Target: a bacterial nuclease.

Target sequence: MPSTTVLPAEQLYRELYRLADGVLYPSETDAPVDVLLWEVSERGALTIDALVDAFGISHQQAISEVPPEDYFEGVTETYDWQNEEERAMAERFRRMKELFFANVANPKHYWVGERNVHVFLWGRTSDGNYVILKTGIVET

Starting minibinder: DIEELEREEEFIKEKVEYLLELKEWLEEFYRENKDNFDTEEELEKVIMKLRYVQKRYIKNKRKLRALEYIIKKAKEAEENQ

A model of the two together, with the target as the first chain:
């Protein structure tokens, strides 16, 4: 029987946190993926401005909205030429993608900055809170 | 200027296509030679090149997606004028 049950924020957070531990998001300088829980009762509604404030990022930085699916572009596939560590990382990204999108509504994906980019992917969980995947890319 | 953005989009699309074709060629070369010890040194160079090409592909796909969004928003703004 296919499951239609979605995880509330705390459970989704814990599962994604486990998958993301030790994962590196590729760019010119690879970065970890941080998994964050945003509880509306404690922090109010989630917006990109609220995240920029929370992370002490300058509001003068360019903000770009990007399709949510593109967060995982190029990182979920396995190839014969990869070593074991590379294939395992791609599998963890695949699992994260499936788990995230199965359990959130109205996902949003933002880039903040131009060369050193703060990357946020978030979605609203069934209990009205949010889970956020934060990473960084360096692209020149 | 939407026309300039669309020209940049086409340039990036062509680079993405080139990188994908190069990656596919390198992958075929890898499969044909991975078990031939006479090319072991060249095989390692091919693997290193594949890693490089994959990172370049990801970089350019990211640029393309951002540019596609910018163009979409610019066209929507013109339609509302």
């Amino acid at each position: 029987m296919p499951s239609t049950t979605v995880l509330p924020a705390e459970q989704l957070y814990r599962e994604l946190y486990r998958l993301a531990d030790g994962v590196l998001y590729p760019s010119e300088t690879d970065a970890p993926v941080d998994v964050l829980l945003w509880e509306v009762s404690e922090r109010g509604a989630l917006t990109i401005d609220a995240l920029v404030d929370a992370f002490g990022i300058s509001h003068q930085q360019a903000i770009s909205e990007v399709p949510p699916e593109d967060y995982f572009e190029g990182v979920t596939e396995t190839y014969d030429w990869q070593n074991e560590e590379e294939r395992a990382m791609a599998e963890r990204f695949r699992r994260m993608k499936e788990l995230f999108f199965a359990n959130v509504a109205n996902p949003k994906h933002y880039w903040v900055g131009e060369r050193n980019v703060h990357v946020f992917l978030w979605g609203r969980t069934s209990d009205g809170n949010y889970v956020i995947l934060k990473t960084g890319i360096v692209e020149t | 200027d939407i026309e300039e953005l669309e020209r940049e989009e086409e340039f990036i699309k062509e680079k993405v296509e080139y990188l994908l074709e190069l990656k596919e060629w390198l992958e075929e070369f890898y499969r044909e030679n991975k078990d031939n010890f006479d090319t072991e040194e060249e095989l390692e160079k091919v693997i290193m090149k594949l890693r490089y090409v994959q990172k370049r592909y990801i970089k350019n796909k990211r640029k393309l997606r951002a540019l596609e969004y910018i163009i979409k928003k610019a066209k929507e703004a013109e339609e509302n004028q």

All structures and binding effects here are model predictions and may differ from what experiments would show.

Model output for alanine in place of binder Arg51 and lysine in place of Arg65, both in helix 2: weaker binding than the starting design. Lys65 preserved the salt bridge to target Asp70, but Ala51 gave up the one to target Glu86 and only grazed Trp81. That lost charge pair was the likelier cause.

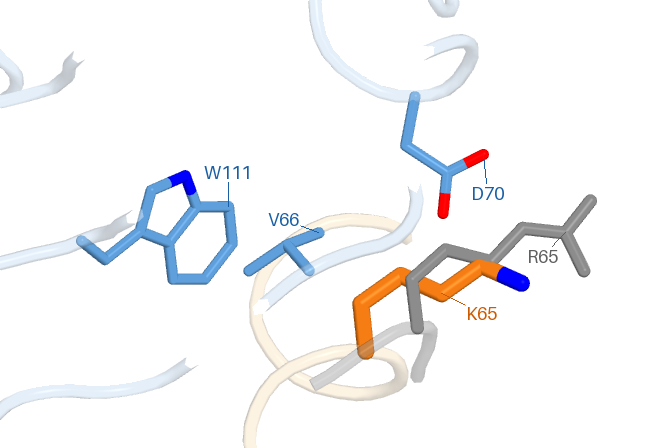
Lysine in place of Arg65 near target Asp70, with the old side chain gray, the new one orange and target residues blue. Only one of the repeated predictions is pictured each time, with dashes for its possible hydrogen bonds; the text follows the consensus of the predictions, so the two can differ.

Checked arginine in place of Lys23 (helix 1) and leucine in place of Lys61 (helix 2) in silico; the pair looked like an upgrade and became the best design so far. Arg23 kept the hydrogen bond to target Tyr79 and also lay against it, as a flat guanidinium group can. Leu61 still touched target Glu73, while binder Arg65 switched its salt bridge from Asp70 to Glu73. Either swap could have helped.

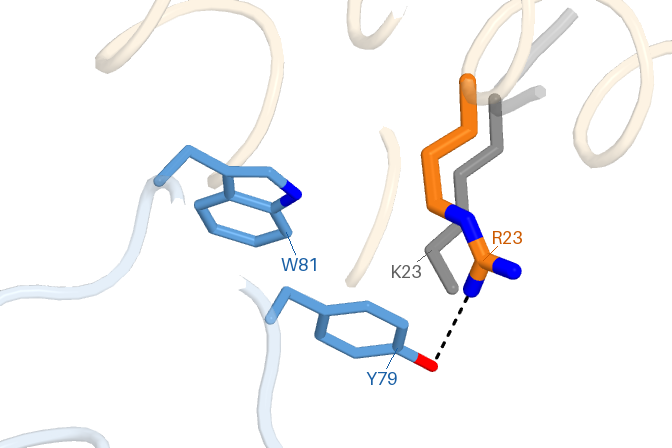
Arginine in place of Lys23, with target Tyr79 and Trp81.

Carrying leucine in place of Ile58 and phenylalanine in place of Arg62, both in helix 2, the binder was predicted to bind far more weakly than the best design so far. Leu58 added target Pro26 to its Gly74 contact. Phe62 still met target Tyr25, Trp111 and Ile137 but could not donate arginine's hydrogen bond to the Pro26 backbone, suggesting that bulk alone was insufficient there.

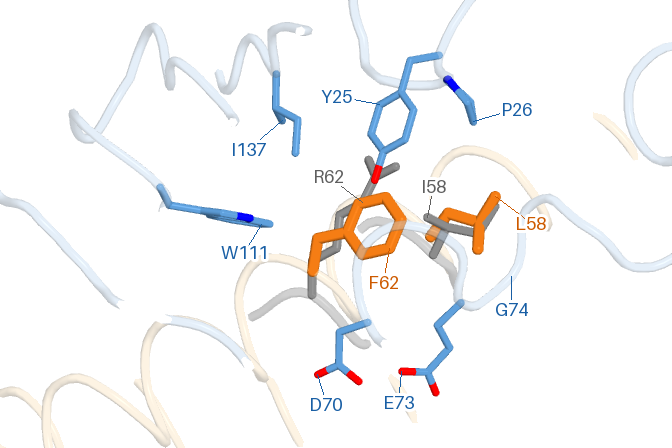
Phenylalanine in place of Arg62 and leucine in place of Ile58, near target Tyr25, Pro26, Gly74 and Trp111.

With valine in place of Arg51 and isoleucine in place of Gln54, predicted binding was much worse, and the binder could not be placed reliably. Arg51 had paired with target Glu86, and Gln54 had rested against Trp81. Losing the charge may have hurt, as may putting two beta-branched residues into helix 2.

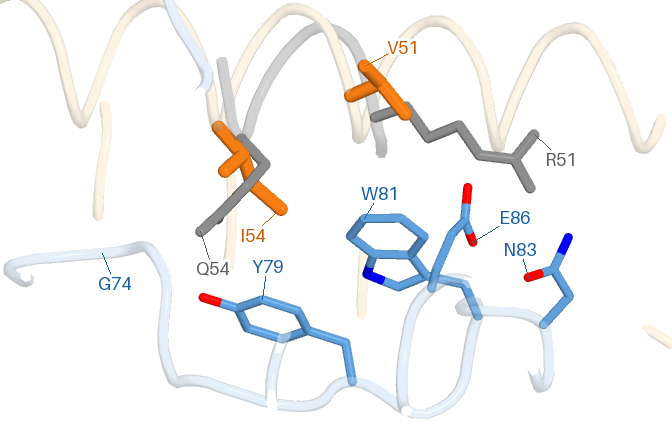
Isoleucine in place of Gln54 and valine in place of Arg51, near target Trp81 and Glu86.

Methionine in place of Tyr30 (helix 1) and alanine in place of Arg62 greatly weakened modelled binding, leaving the complex uncertain. Tyr30's ring had covered target Asp80 and Trp81, while Arg62 had reached Tyr25, Pro26, Trp111 and Ile137. The swaps probably undermined two anchors at once.

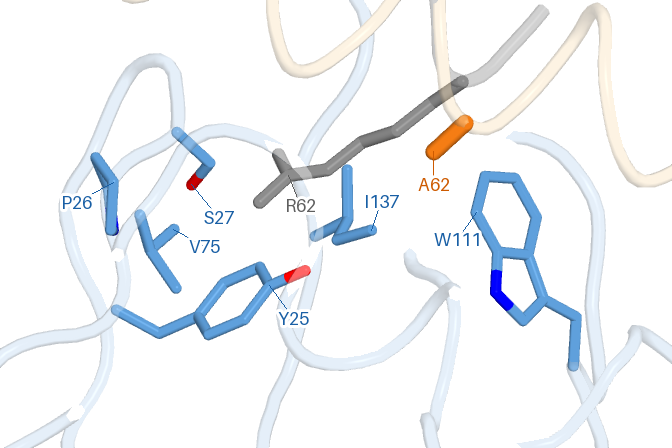
Alanine in place of Arg62, with target Tyr25, Pro26, Trp111 and Ile137.

For tyrosine in place of Arg23 and glutamate in place of Leu50 (helix 2), the computed call was much weaker binding, with no dependable arrangement. Arg23 had held target Tyr79, and Leu50 had leaned on Trp81. A carboxylate plausibly suited that aromatic, acid-flanked patch poorly, though Tyr23 may have contributed.

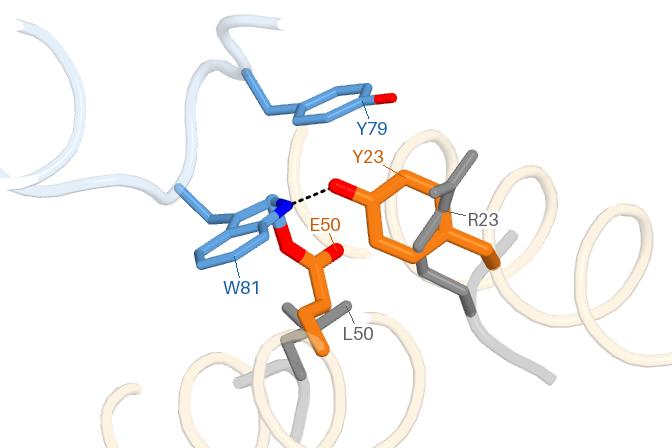
Tyrosine in place of Arg23 and glutamate in place of Leu50, near target Tyr79 and Trp81.

Model output for phenylalanine in place of Tyr18 (helix 1) and leucine in place of Ala66 (helix 2): improved binding, making this the best design so far. Neither residue at 18 engaged the target consistently. Leu66 offered target Trp111 more nonpolar surface than alanine had, a plausible source of the gain. Binder Gln54 also regained a hydrogen bond to the Gly74 backbone, and Arg65 its bridge to Asp70.

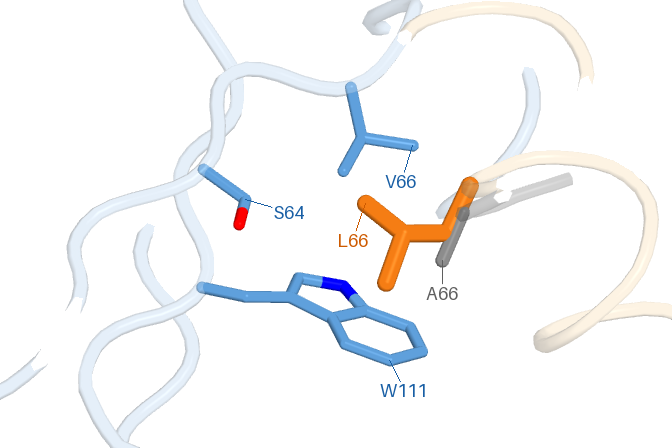
Leucine in place of Ala66, with target Ser64, Val66 and Trp111.

Checked proline in place of Tyr30 and valine in place of Ile58 in silico; the design looked like a large downgrade. Val58 still touched target Gly74, but Pro30 lost tyrosine's contacts with Asp80 and Trp81 and may have distorted helix 1. Binder Arg62 and Arg65 also lost salt bridges to Glu139 and Asp70, respectively.

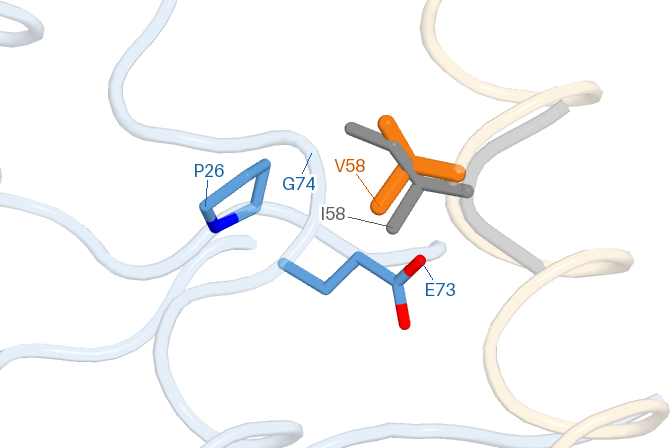
Valine in place of Ile58, with target Pro26, Glu73 and Gly74.

Carrying alanine in place of Glu27 (helix 1) and isoleucine in place of Leu50, the binder roughly matched the best design so far in predicted binding and was not kept. Ala27 dropped the hydrogen bond to target Trp81, while Ile50 maintained nonpolar contact with it. That bond seemed dispensable, at least in this pairing.

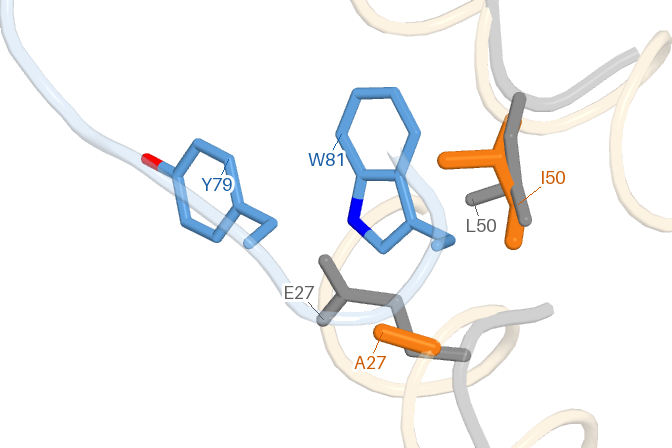
Alanine in place of Glu27 and isoleucine in place of Leu50, near target Tyr79 and Trp81.

Under isoleucine in place of Leu50 and proline in place of Leu61, predicted binding was far worse, and no trustworthy complex emerged. Ile50 had just been tolerated against target Trp81, so suspicion fell on Pro61. Lacking a backbone NH, it probably disrupted helix 2 where leucine had met target Glu73.

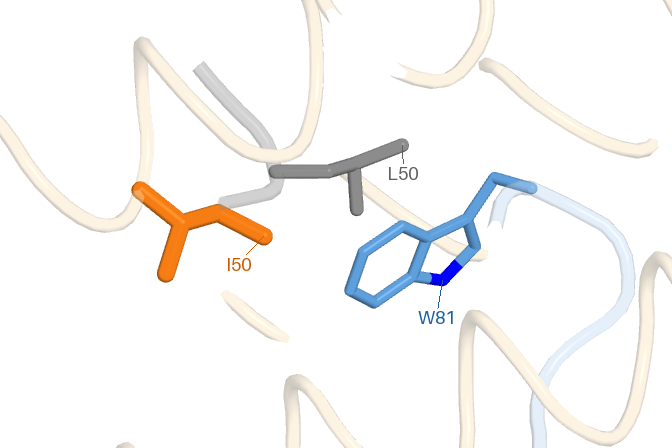
Isoleucine in place of Leu50 beside target Trp81, overlaid on the earlier design's pose.

Lysine in place of Arg23 and threonine in place of Arg62 sharply weakened computed binding. Lys23 only brushed target Tyr79. Short, neutral Thr62 retained target Trp111 but lost Tyr25, Ile137, the Pro26 hydrogen bond and the Glu139 salt bridge. Since the starting design had managed with Lys23, Thr62 was probably the larger problem.

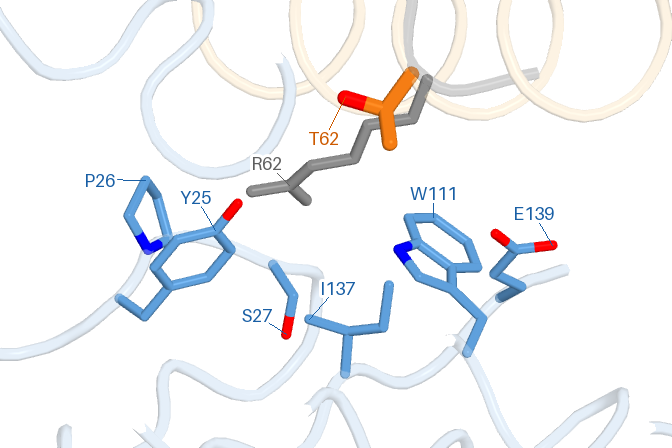
Threonine in place of Arg62, with target Tyr25, Pro26, Trp111, Ile137 and Glu139.

For aspartate in place of Leu50 and asparagine in place of Lys59 (helix 2), the call was much weaker predicted binding, with the binder's position unresolved. Lys59 had paired with target Glu28, touched Glu139 and hydrogen-bonded to the Thr140 backbone. Asparagine lacked its charge and reach, and Asp50 replaced a nonpolar partner of Trp81 with an acid. Either could have been responsible.

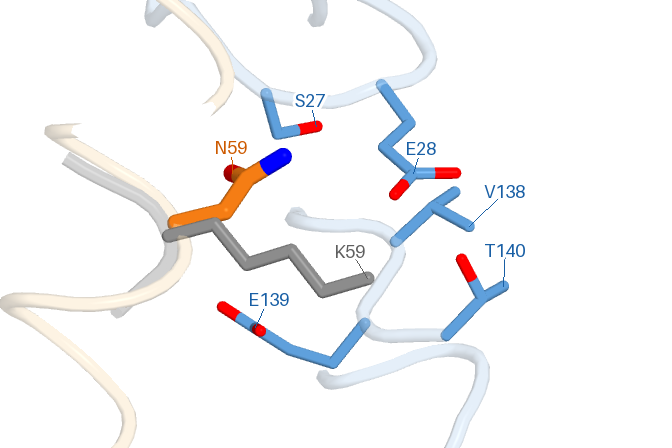
Asparagine in place of Lys59, with target Glu28, Glu139 and Thr140.

Model output for tryptophan in place of Phe29 (helix 1) and phenylalanine in place of Gln54: essentially unaltered binding, so neither was retained. Position 29 stayed off the interface. Phe54 traded the hydrogen bond to target Gly74's backbone for contacts with Pro26 and Tyr79, apparently an even exchange.

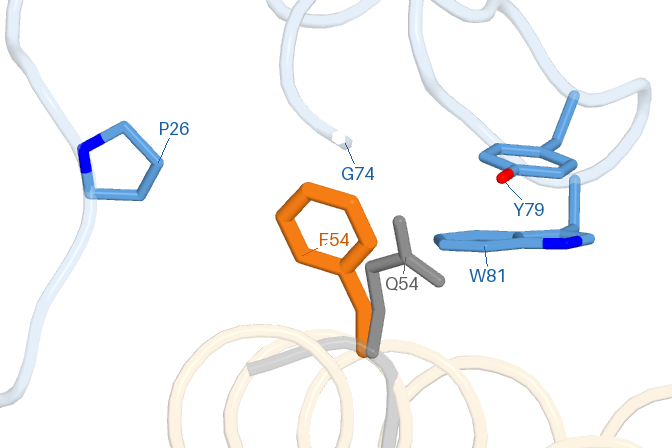
Phenylalanine in place of Gln54, with target Pro26, Gly74, Tyr79 and Trp81.

Checked threonine in place of Ile12 (helix 1) and glutamine in place of Met48 (helix 2) in silico; the pair looked like a wash and was dropped. Neither position had lasting contact with the target before or after, which probably explained why the added polarity mattered little.

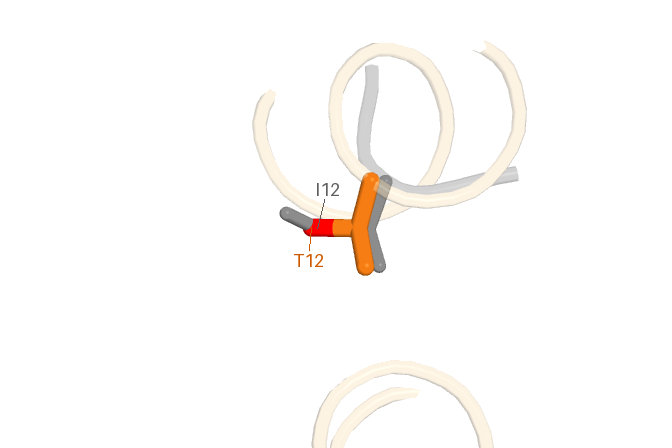
Threonine in place of Ile12, with no target residue close enough to draw.

Carrying tyrosine in place of Arg51 and isoleucine in place of Leu61, the binder was predicted to bind far more weakly than the best design so far. Tyr51 touched target Glu86 but could not form a salt bridge. Ile61 still met target Glu73, although binder Arg65 lost its bridge to that residue. The missing charge pairs plausibly explained the decline.

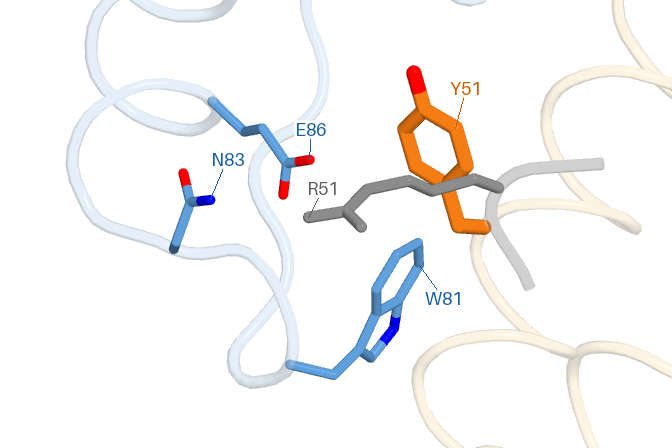
Tyrosine in place of Arg51, with target Trp81, Asn83 and Glu86.

Under tryptophan in place of Tyr30 and valine in place of Tyr69 (helix 2), predicted binding was better, and both swaps were kept. Trp30 stayed against target Asp80 and Trp81 without tyrosine's hydrogen bond to the Asp80 backbone. Val69 only skimmed target Glu65, where tyrosine had rested. The broader indole may have helped, but the contacts did not clearly explain the gain.

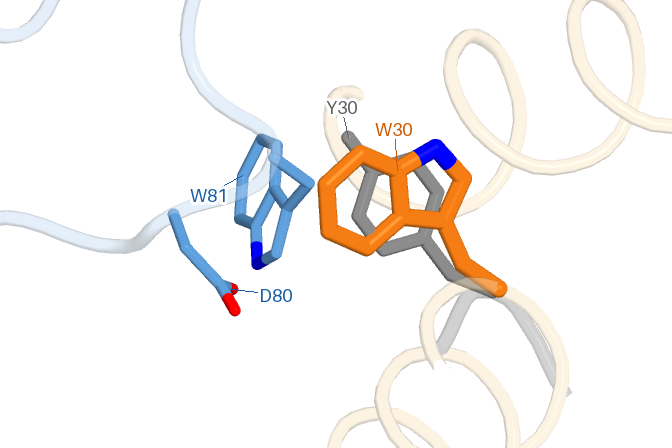
Tryptophan in place of Tyr30, with target Asp80 and Trp81.

That design was the best overall, with a confidently modelled interface and far better predicted binding than the start. It carried Phe18, Arg23, Trp30, Leu61, Leu66 and Val69.

Final sequence: DIEELEREEEFIKEKVEFLLELREWLEEFWRENKDNFDTEEELEKVIMKLRYVQKRYIKNLRKLRLLEVIIKKAKEAEENQ

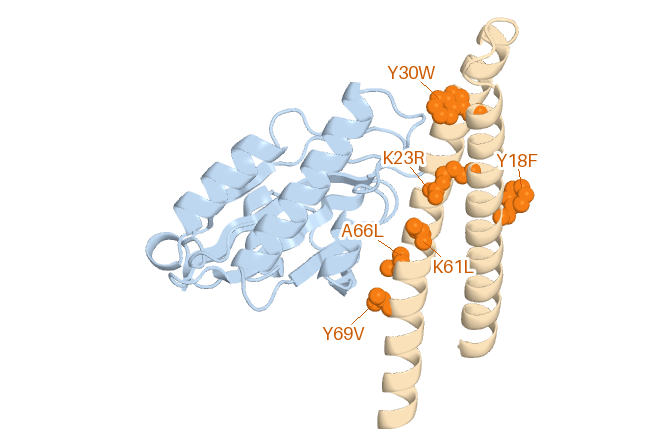
The final complex, with the target pale blue, the binder pale orange and side chains that differ from the start as orange spheres.

The predictions favored long, positive side chains along binder helix 2, facing the target's acids: Arg51 to Glu86, Lys55 to Asp30, Lys59 to Glu28 and Arg65 to Asp70 or Glu73. Binder Arg62 combined a Glu139 salt bridge, a Pro26 backbone hydrogen bond and contact with Tyr25, Trp111 and Ile137. Around the target's aromatic residues, they favored binder Arg23 at Tyr79, a large aromatic at 30 and an aliphatic residue at 50 against Trp81, and Leu66 against Trp111. Binder Ile58 and Leu61 covered target Gly74 and Glu73, while positions 27 and 54 appeared more forgiving. Since swaps came in pairs, individual effects remained inferences, but the predictions argued against replacing Arg51 or Arg62, removing the charge at 59, placing an acid at 50, or putting proline into either helix.